# Minibinder variants against a uroporphyrinogen decarboxylase domain

Target, a uroporphyrinogen decarboxylase (URO-D) domain-containing protein from the Terrabacteria group, possibly a single domain of it: MGIYEERLNRIQAAIALEPVDKVPVISGLSAVAAPMTNTRMSAFLSDMELNCTCNIRATDMLGNVDGVQATLASPEGLPTLWLSNIGVPGEDIEDDQLWQVIEKELVTQEDYDLILKDGFGPWYQQFMKEKLRDPLTRMKPLNDYGPTAQKRFEEAGYVVVKNMSLLTPFEMLCGGRSLEAFLIDDLMDIPEKVDQVFAEIHKYNMERYIQRFESPAKPFGVWVGGWRGTPETLSPAMFRHFSWKYFRELVDLCIQYHVVPIMHLDACWDLGLEYFRDIPAGKAVMALDGKTDIHKAKEVVGDTICIMGDVPASMLAFSTPQQVYDYTKNLIQTVGPTGYMICSGCDIPYNGKVENMQMMAKAADDAAKR

Starting design, a minibinder of 72 residues: VPSWMNREMLRQHLPWLRELKKYLKARLKEVQEKLAAGDGDPDENREMIAVAKIWIAKVQGRIDAIEEVLAQ

Co-folded model of the target and the binder:
């Protein structure tokens, strides 16, 4: 049995809540692969073969990693998710910086009327061309190289656990509005119109997700984003009505198609953990960023859901290797060893320290020797 | 008042509206201080102040409407 199959079995056992020989280590690498390999961002972003090579090298530098959540790191898909324009290093902003939002709040209430008149699909196609600088064309190199990138990672012995993101209508539309305008002028003032727009968005998205899940390109797992439509952001009634309803449908779709829903939860979900209790056991991952109490999450849902995270980005950037090691060791002991996978709480920061990143894998290896 | 909110949901919604109002008041004060200090574009800051005042009034109106419903 080769190293890839060993790592795949280990990850699958963790997700299934079965005993593991070692707690899996899942990479949070993204853009940081460029500075880790002394590669300029413009070169990294314009050459997908180089991008993939840098990400494989960066993964090798972390130590005994089992799985990855990105084979290529690029901003070119973000406009389709955030409905915002993203500044590209070497094109729009300086070559030595991380990509960043350069134009946002591009959706208005008049767009809701157009969506309801014409459907979300036609509106979205026009909006992408006119307002988002045609991201489908810009994404073509990423999409073309995607299968090769996955094959290269698997041949290097790494499991690709995620290569797609699913969005609720809340998460998608919130990206195109200011948060205050969305909450006050839309959800508060015209909630019935918002419900109709959400139904159009969700219909479009579900059809496309099903098409992907029925194709040869069916992913192992996908992120299901819980980023803004959270129990921290919304009142309980608003959370259930505008966010959770759709989030749960996405999770259920994944499980139906035997795709692992990696529920990528930002901000504090402590008040919403009970919503997850009736998700089928051994089918889903809850990925936490350090703001949700990971020990409370283990207590509430650990019998049914594999937990992943939550090594803080700030620790990876600013702490000592020993502090990262001790934090990770504690997680293995208190959240693991079953139903747990080690990961950074979010993407490893652009200024992350390699010696700190290495401690996550080292802690897992050391724990397995006992 | 949304048709899908019953009385218990409205009661739970009030604390959220009050926190939103508090947030908007803090943002209004921040932009007013920025305008007074000559920081940024004064026309943009004046527009933000006007919008924030409108939003605070909208949120207060919703609070008042819910409190009236719950008092009955």
């Amino acid at each position: 049995m080769g190293i890839y199959e060993e790592r795949l079995n280990r990850i699958q056992a963790a997700i299934a809540l079965e005993p593991v020989d070692k707690v899996p280590v899942i990479s949070g690498l993204s853009a940081v692969a460029a500075p880790m390999t002394n590669t300029r961002m413009s070169a990294f972003l314009s050459d997908m073969e180089l991008n993939c090579t840098c990400n494989i090298r960066a993964t090798d530098m972390l130590g005994n990693v089992d799985g990855v959540q990105a084979t290529l790191a690029s901003p070119e898909g973000l406009p389709t998710l955030w409905l915002s324009n993203i500044g590209v290093p070497g094109e729009d902003i300086e070559d030595d910086q991380l990509w960043q939002v350069i134009e946002k709040e591009l959706v208005t209430q008049e767009d809701y009327d157009l969506i309801l008149k014409d459907g979300f699909g036609p509106w979205y196609q026009q909006f992408m061309k006119e307002k988002l600088r045609d991201p489908l064309t810009r994404m073509k190199p990423l999409n073309d190289y995607g299968p090769t990138a996955q094959k290269r990672f698997e041949e290097a012995g790494y499991v690709v656990v995620k290569n797609m993101s699913l969005l609720t209508p809340f998460e998608m539309l919130c990206g195109g509005r200011s948060l205050e305008a969305f909450l006050i002028d839309d959800l508060m003032d015209i909630p019935e119109k918002v419900d109709q727009v959400f139904a159009e968005i969700h219909k479009y998205n579900m059809e496309r997700y099903i098409q992907r899940f029925e194709s040869p390109a069916k992913p192992f797992g996908v992120w299901v984003g819980g980023w803004r439509g959270t129990p921290e952001t919304l009142s309980p009634a608003m959370f259930r009505h505008f966010s959770w309803k759709y989030f749960r449908e996405l999770v259920d779709l994944c499980i139906q198609y035997h795709v692992v829903p990696i529920m990528h939860l930002d901000a504090c979900w402590d008040l919403g953990l009970e919503y997850f209790r009736d998700i089928p056991a051994g089918k889903a991952v809850m990925a936490l960023d350090g703001k949700t109490d990971i020990h409370k999450a283990k207590e509430v849902v650990g019998d049914t859901i594999c937990i992943m995270g939550d090594v803080p980005a700030s620790m990876l950037a600013f702490s000592t290797p020993q502090q990262v090691y001790d934090y990770t060791k504690n997680l293995i002991q208190t959240v693991g060893p079953t139903g747990y996978m080690i990961c950074s709480g979010c993407d490893i920061p652009y200024n992350g320290k390699v010696e700190n990143m290495q401690m996550m894998a080292k802690a897992a290896d050391d724990a397995a020797k006992r | 008042v949304p048709s899908w909110m019953n009385r218990e949901m409205l009661r739970q919604h009030l604390p959220w509206l009050r926190e939103l109002k508090k947030y908007l008041k803090a943002r209004l004060k921040e932009v007013q201080e920025k305008l007074a200090a000559g920081d940024g574009d004064p026309d943009e800051n004046r527009e933000m102040i006007a919008v924030a005042k409108i939003w605070i009034a909208k949120v207060q109106g919703r609070i008042d409407a819910i409190e009236e419903v719950l008092a009955q």

The target site is mostly helical. One stretch mixes acidic E180, D185 and D189 with nonpolar A181, L183, I184 and M188. Another runs from a loop at T233 to S235 into a helix bearing A237, M238, R240, H241 and F242, and a separate loop carries K104 and E105. The binder faces the site with an N-terminal loop and two helices. Throughout, residues numbered above 100 belong to the target and the others to the binder.

All structures and binding effects here are computed rather than measured, and come from evaluating modelled interfaces. Each trial edits the template, meaning the best design so far, and is compared with it.

1. H13Q changes a histidine in binder helix 1 that hydrogen-bonds to target S235 and rests against S235 and M238. How does the variant fare compared with the template? Result: It is predicted to fare about equally, so the template stays. Q13 keeps the hydrogen bond and the M238 contact, while binder W4 gains a hydrogen bond to H241 and L17 meets M188. Glutamine seems able to fill histidine's polar role.

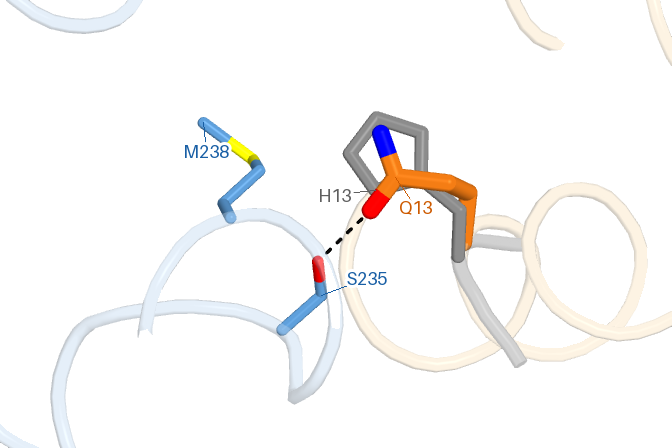
H13Q beside target S235 and M238, with the old side chain in gray, the new one in orange and target residues in blue. Only one of the repeated predictions is pictured each time, with dashes for its possible hydrogen bonds; only those that persist from model to model count as bonds in the text.

2. K58R replaces a lysine in binder helix 2 that lies against target I184 and forms salt bridges with D185 and D189. True or false: K58R would boost affinity. Result: False; predicted affinity drops sharply, and the edit is set aside. The variant cannot be placed reliably on the target, so no contacts explain the loss. Since the charge is preserved, arginine's larger, flatter end may be a poor fit.

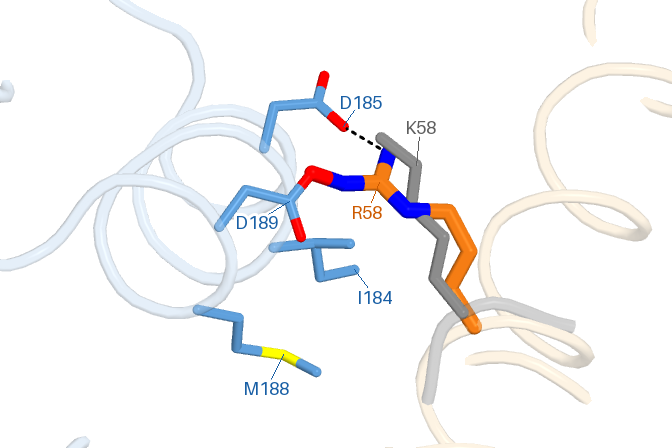
K58R with target I184, D185, M188 and D189.

3. W4N changes the binder's loop tryptophan, which nestles against target A237, M238, H241 and F242. Is the variant a weaker or stronger partner? Result: Much weaker, the prediction suggests, and W4 stays. No dependable binding arrangement emerges. A small polar amide probably cannot cover the largely nonpolar patch as the broad indole ring does.

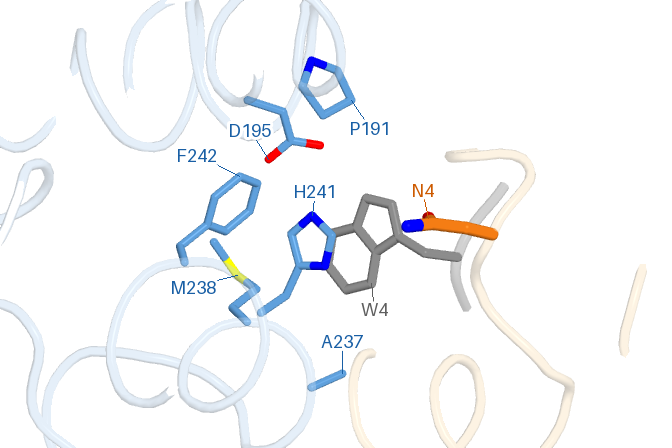
W4N laid onto the template's pose, near target A237, M238, H241 and F242.

4. W4D puts aspartate in place of that same tryptophan, on the patch around target M238 and F242. How does this variant compare with the template? Result: It is predicted to fare far worse and is dropped. Its position on the target is again uncertain. Both replacements remove the ring, suggesting that lost packing matters more than the added charge.

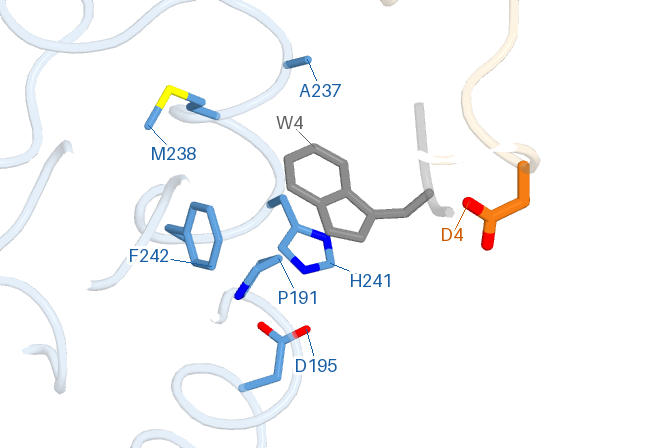
W4D overlaid on the template's pose, near target A237, M238, H241 and F242.

5. V51R replaces a valine in binder helix 2 that makes no lasting contact with the target. True or false: V51R would raise affinity. Result: True, predicted affinity goes up, and the variant becomes the template. R51 forms a salt bridge with target E105. The long, positive side chain apparently reaches an acidic loop residue that valine cannot use.

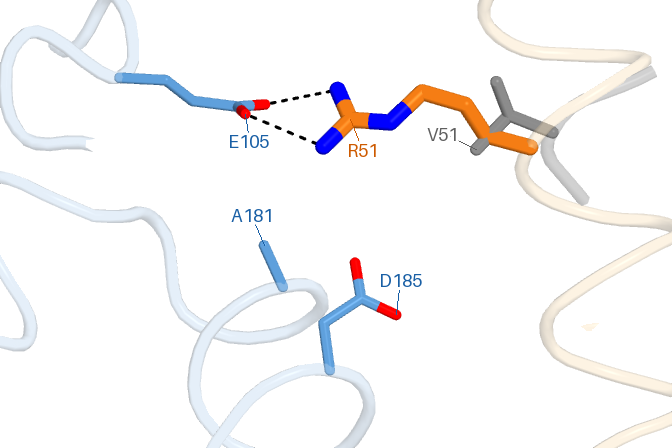
V51R with target E105, A181 and D185.

6. W55R changes a tryptophan in binder helix 2 that lies across target E180, A181, I184 and D185 and hydrogen-bonds to D185. Does this make a weaker or stronger partner? Result: A far weaker one in the prediction, so W55 remains. R55 forms salt bridges with E180 and D185 and still touches A181 and I184. These charge pairs seem a poor substitute for a rigid ring that offers both broad packing and a hydrogen bond.

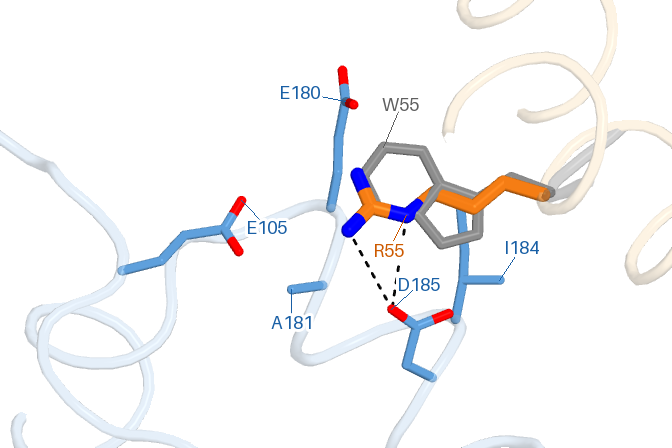
W55R among target E105, E180, A181, I184 and D185.

7. R62I replaces an arginine in binder helix 2 that leans on target M188 and hydrogen-bonds to its backbone. How does the variant fare? Result: It is predicted to fare worse, and the template is unchanged. I62 still touches M188, and binder W16 and L17 gain contact with that residue as V59 loses it. The likely cost is the hydrogen bond, which isoleucine's side chain cannot donate.

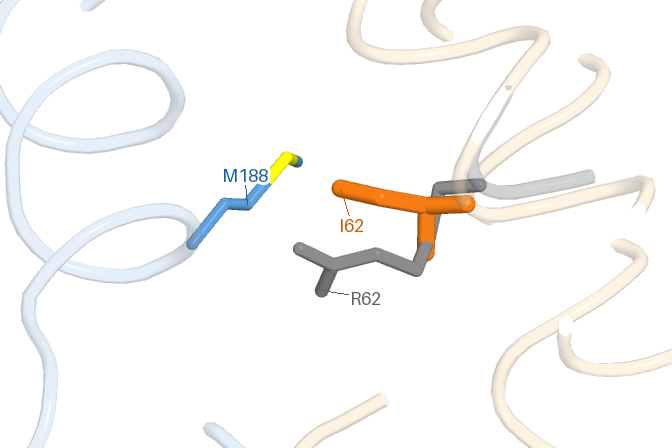
R62I beside target M188.

8. L20Y changes a leucine in binder helix 1 that sits against target I184. True or false: L20Y would strengthen binding. Result: False; computed affinity goes down, and L20 stays. Y20 touches both L183 and I184, binder W16 reaches M188, and R62 gains a salt bridge with D189, but Y23 stops packing against E180. The larger ring may disturb its neighbours enough to outweigh the added contacts.

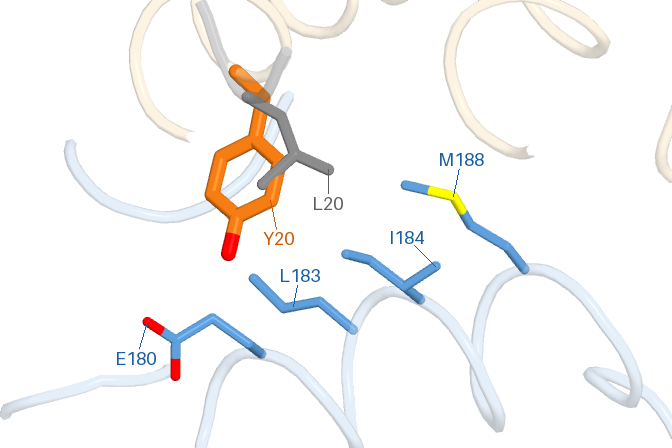
L20Y with target E180, L183, I184 and M188.

9. R27Y replaces an arginine in binder helix 1 that forms a salt bridge with target E180. Is the variant a weaker or stronger partner? Result: Weaker, as modelled, so it is not kept. Y27 has no consistent contact with the target. Losing a positive charge beside this acidic stretch probably accounts for the decline.

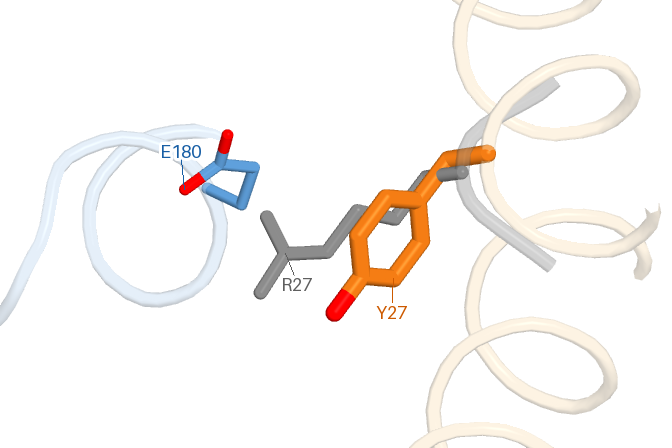
R27Y beside target E180.

10. K58Y changes the binder lysine that, in the current template, touches target I184 and D189 and pairs with the charges of D185 and D189. How does the variant fare against the target? Result: It is predicted to fare far worse than the template, which keeps K58. Y58 lies against I184, M188 and D189 and hydrogen-bonds to D189, but the salt bridges vanish. Binder L17 gains contact with M188 while V59 loses it. Taken with K58R, this suggests that the position needs lysine's slender shape as well as its charge.

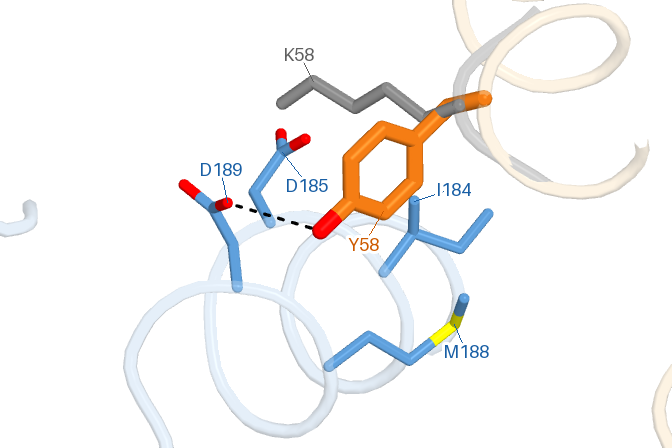
K58Y with target I184, D185, M188 and D189.

11. L20R puts arginine in place of the binder leucine resting on target I184. True or false: L20R would boost affinity. Result: False; expected affinity falls, and the edit is dropped. R20 trades the I184 contact for a salt bridge with E180, and binder Y23 loses its hydrogen bond to E180. Both replacements of L20 disturb Y23, so leucine may suit this spot by covering I184 while leaving that neighbour alone.

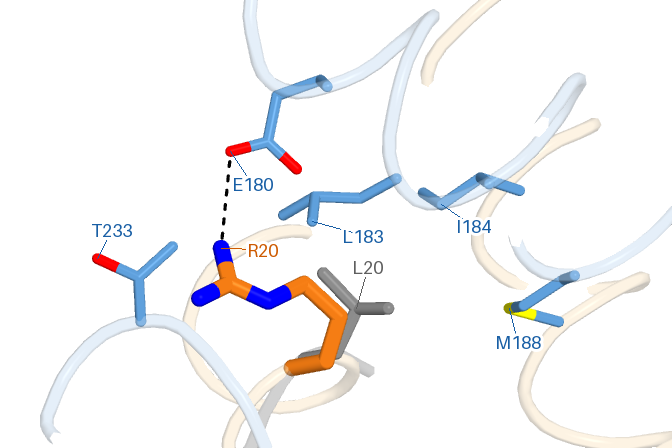
L20R among target E180, L183, I184, M188 and T233.

12. R51E replaces the binder arginine that pairs with target E105. Is this variant a weaker or stronger partner? Result: Much weaker, by prediction, and R51 is retained. E51 finds no stable partner on the target. The salt bridge is gone, and the negative charge is probably repelled by E105, consistent with the gain from V51R.

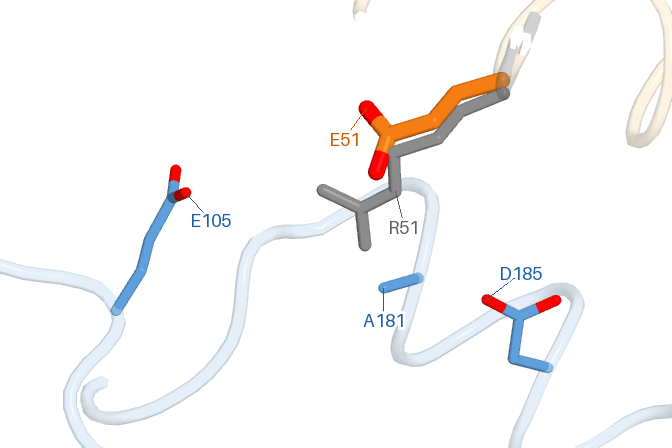
R51E with target E105, A181 and D185.

13. H13Q is now made on the template carrying R51, where binder H13 still hydrogen-bonds to target S235 and touches S235 and M238. How does the variant compare with this template? Result: It is predicted to fare better and becomes the template. Q13 keeps the S235 hydrogen bond and the M238 contact, and binder L17 meets M188. These features also appear in trial 1, so the contacts do not explain the different outcome.

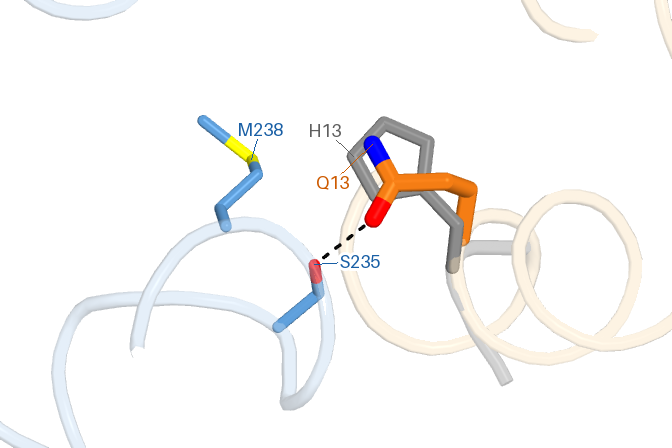
H13Q beside target S235 and M238.

14. M9D changes a methionine in binder helix 1 that touches target A237. True or false: M9D would increase affinity. Result: True, modelled affinity rises, and the edit is carried forward. D9 still touches A237 and adds a salt bridge with R240. Binder M5 gains contact with A237, while P2 loses contact with target P191. The new charge pair is the likeliest source of the gain.

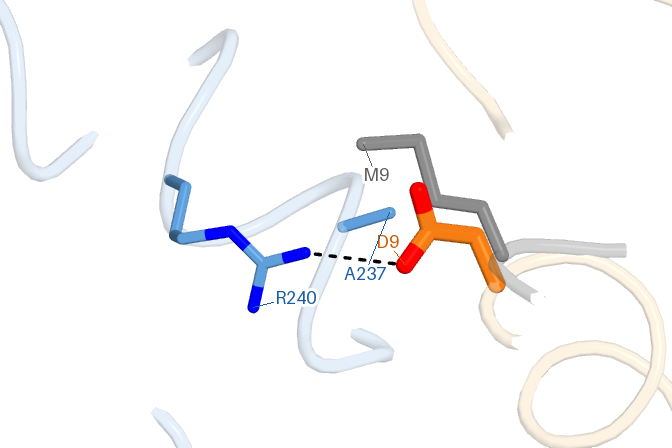
M9D with target A237 and R240.

The best design overall carries M9D, H13Q and V51R, and is predicted to bind far better than the start: VPSWMNREDLRQQLPWLRELKKYLKARLKEVQEKLAAGDGDPDENREMIARAKIWIAKVQGRIDAIEEVLAQ

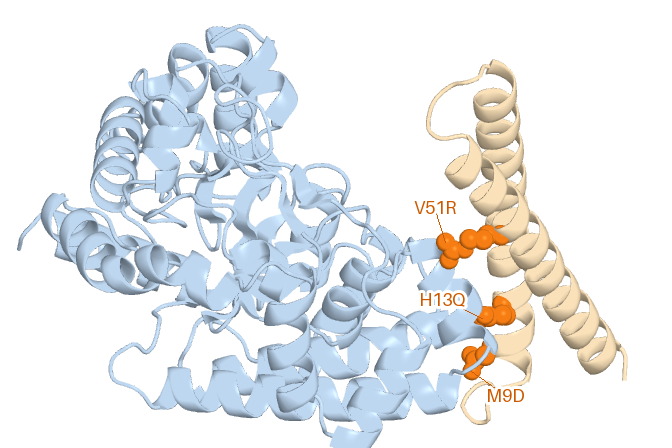
The final complex, with the target in pale blue, the binder in pale orange and the side chains changed by M9D, H13Q and V51R as orange spheres.

The predictions favor a binder with tryptophan at position 4, over target A237, M238, H241 and F242, and at position 55, across E180, A181, I184 and D185. They also favor leucine at 20 against I184, lysine at 58 pairing with D185 and D189, and arginine at 62 donating a hydrogen bond to the M188 backbone. Binder W16, Y23, L24 and V59 also line the modelled interface, though no trial varies them.

Around these positions, the predictions favor complementary charge: positive at 51 for target E105 and negative at 9 for R240. Arginine is preferred to tyrosine at 27, although its salt bridge with E180 is absent from the final model. Position 13 suits a hydrogen-bond partner for S235, with glutamine matching or beating histidine depending on the template. The predictions weigh against trading W4 or W55 for polar or charged residues, enlarging L20, removing the hydrogen-bond donor at 62, placing an acid at 51, or replacing K58, even with arginine.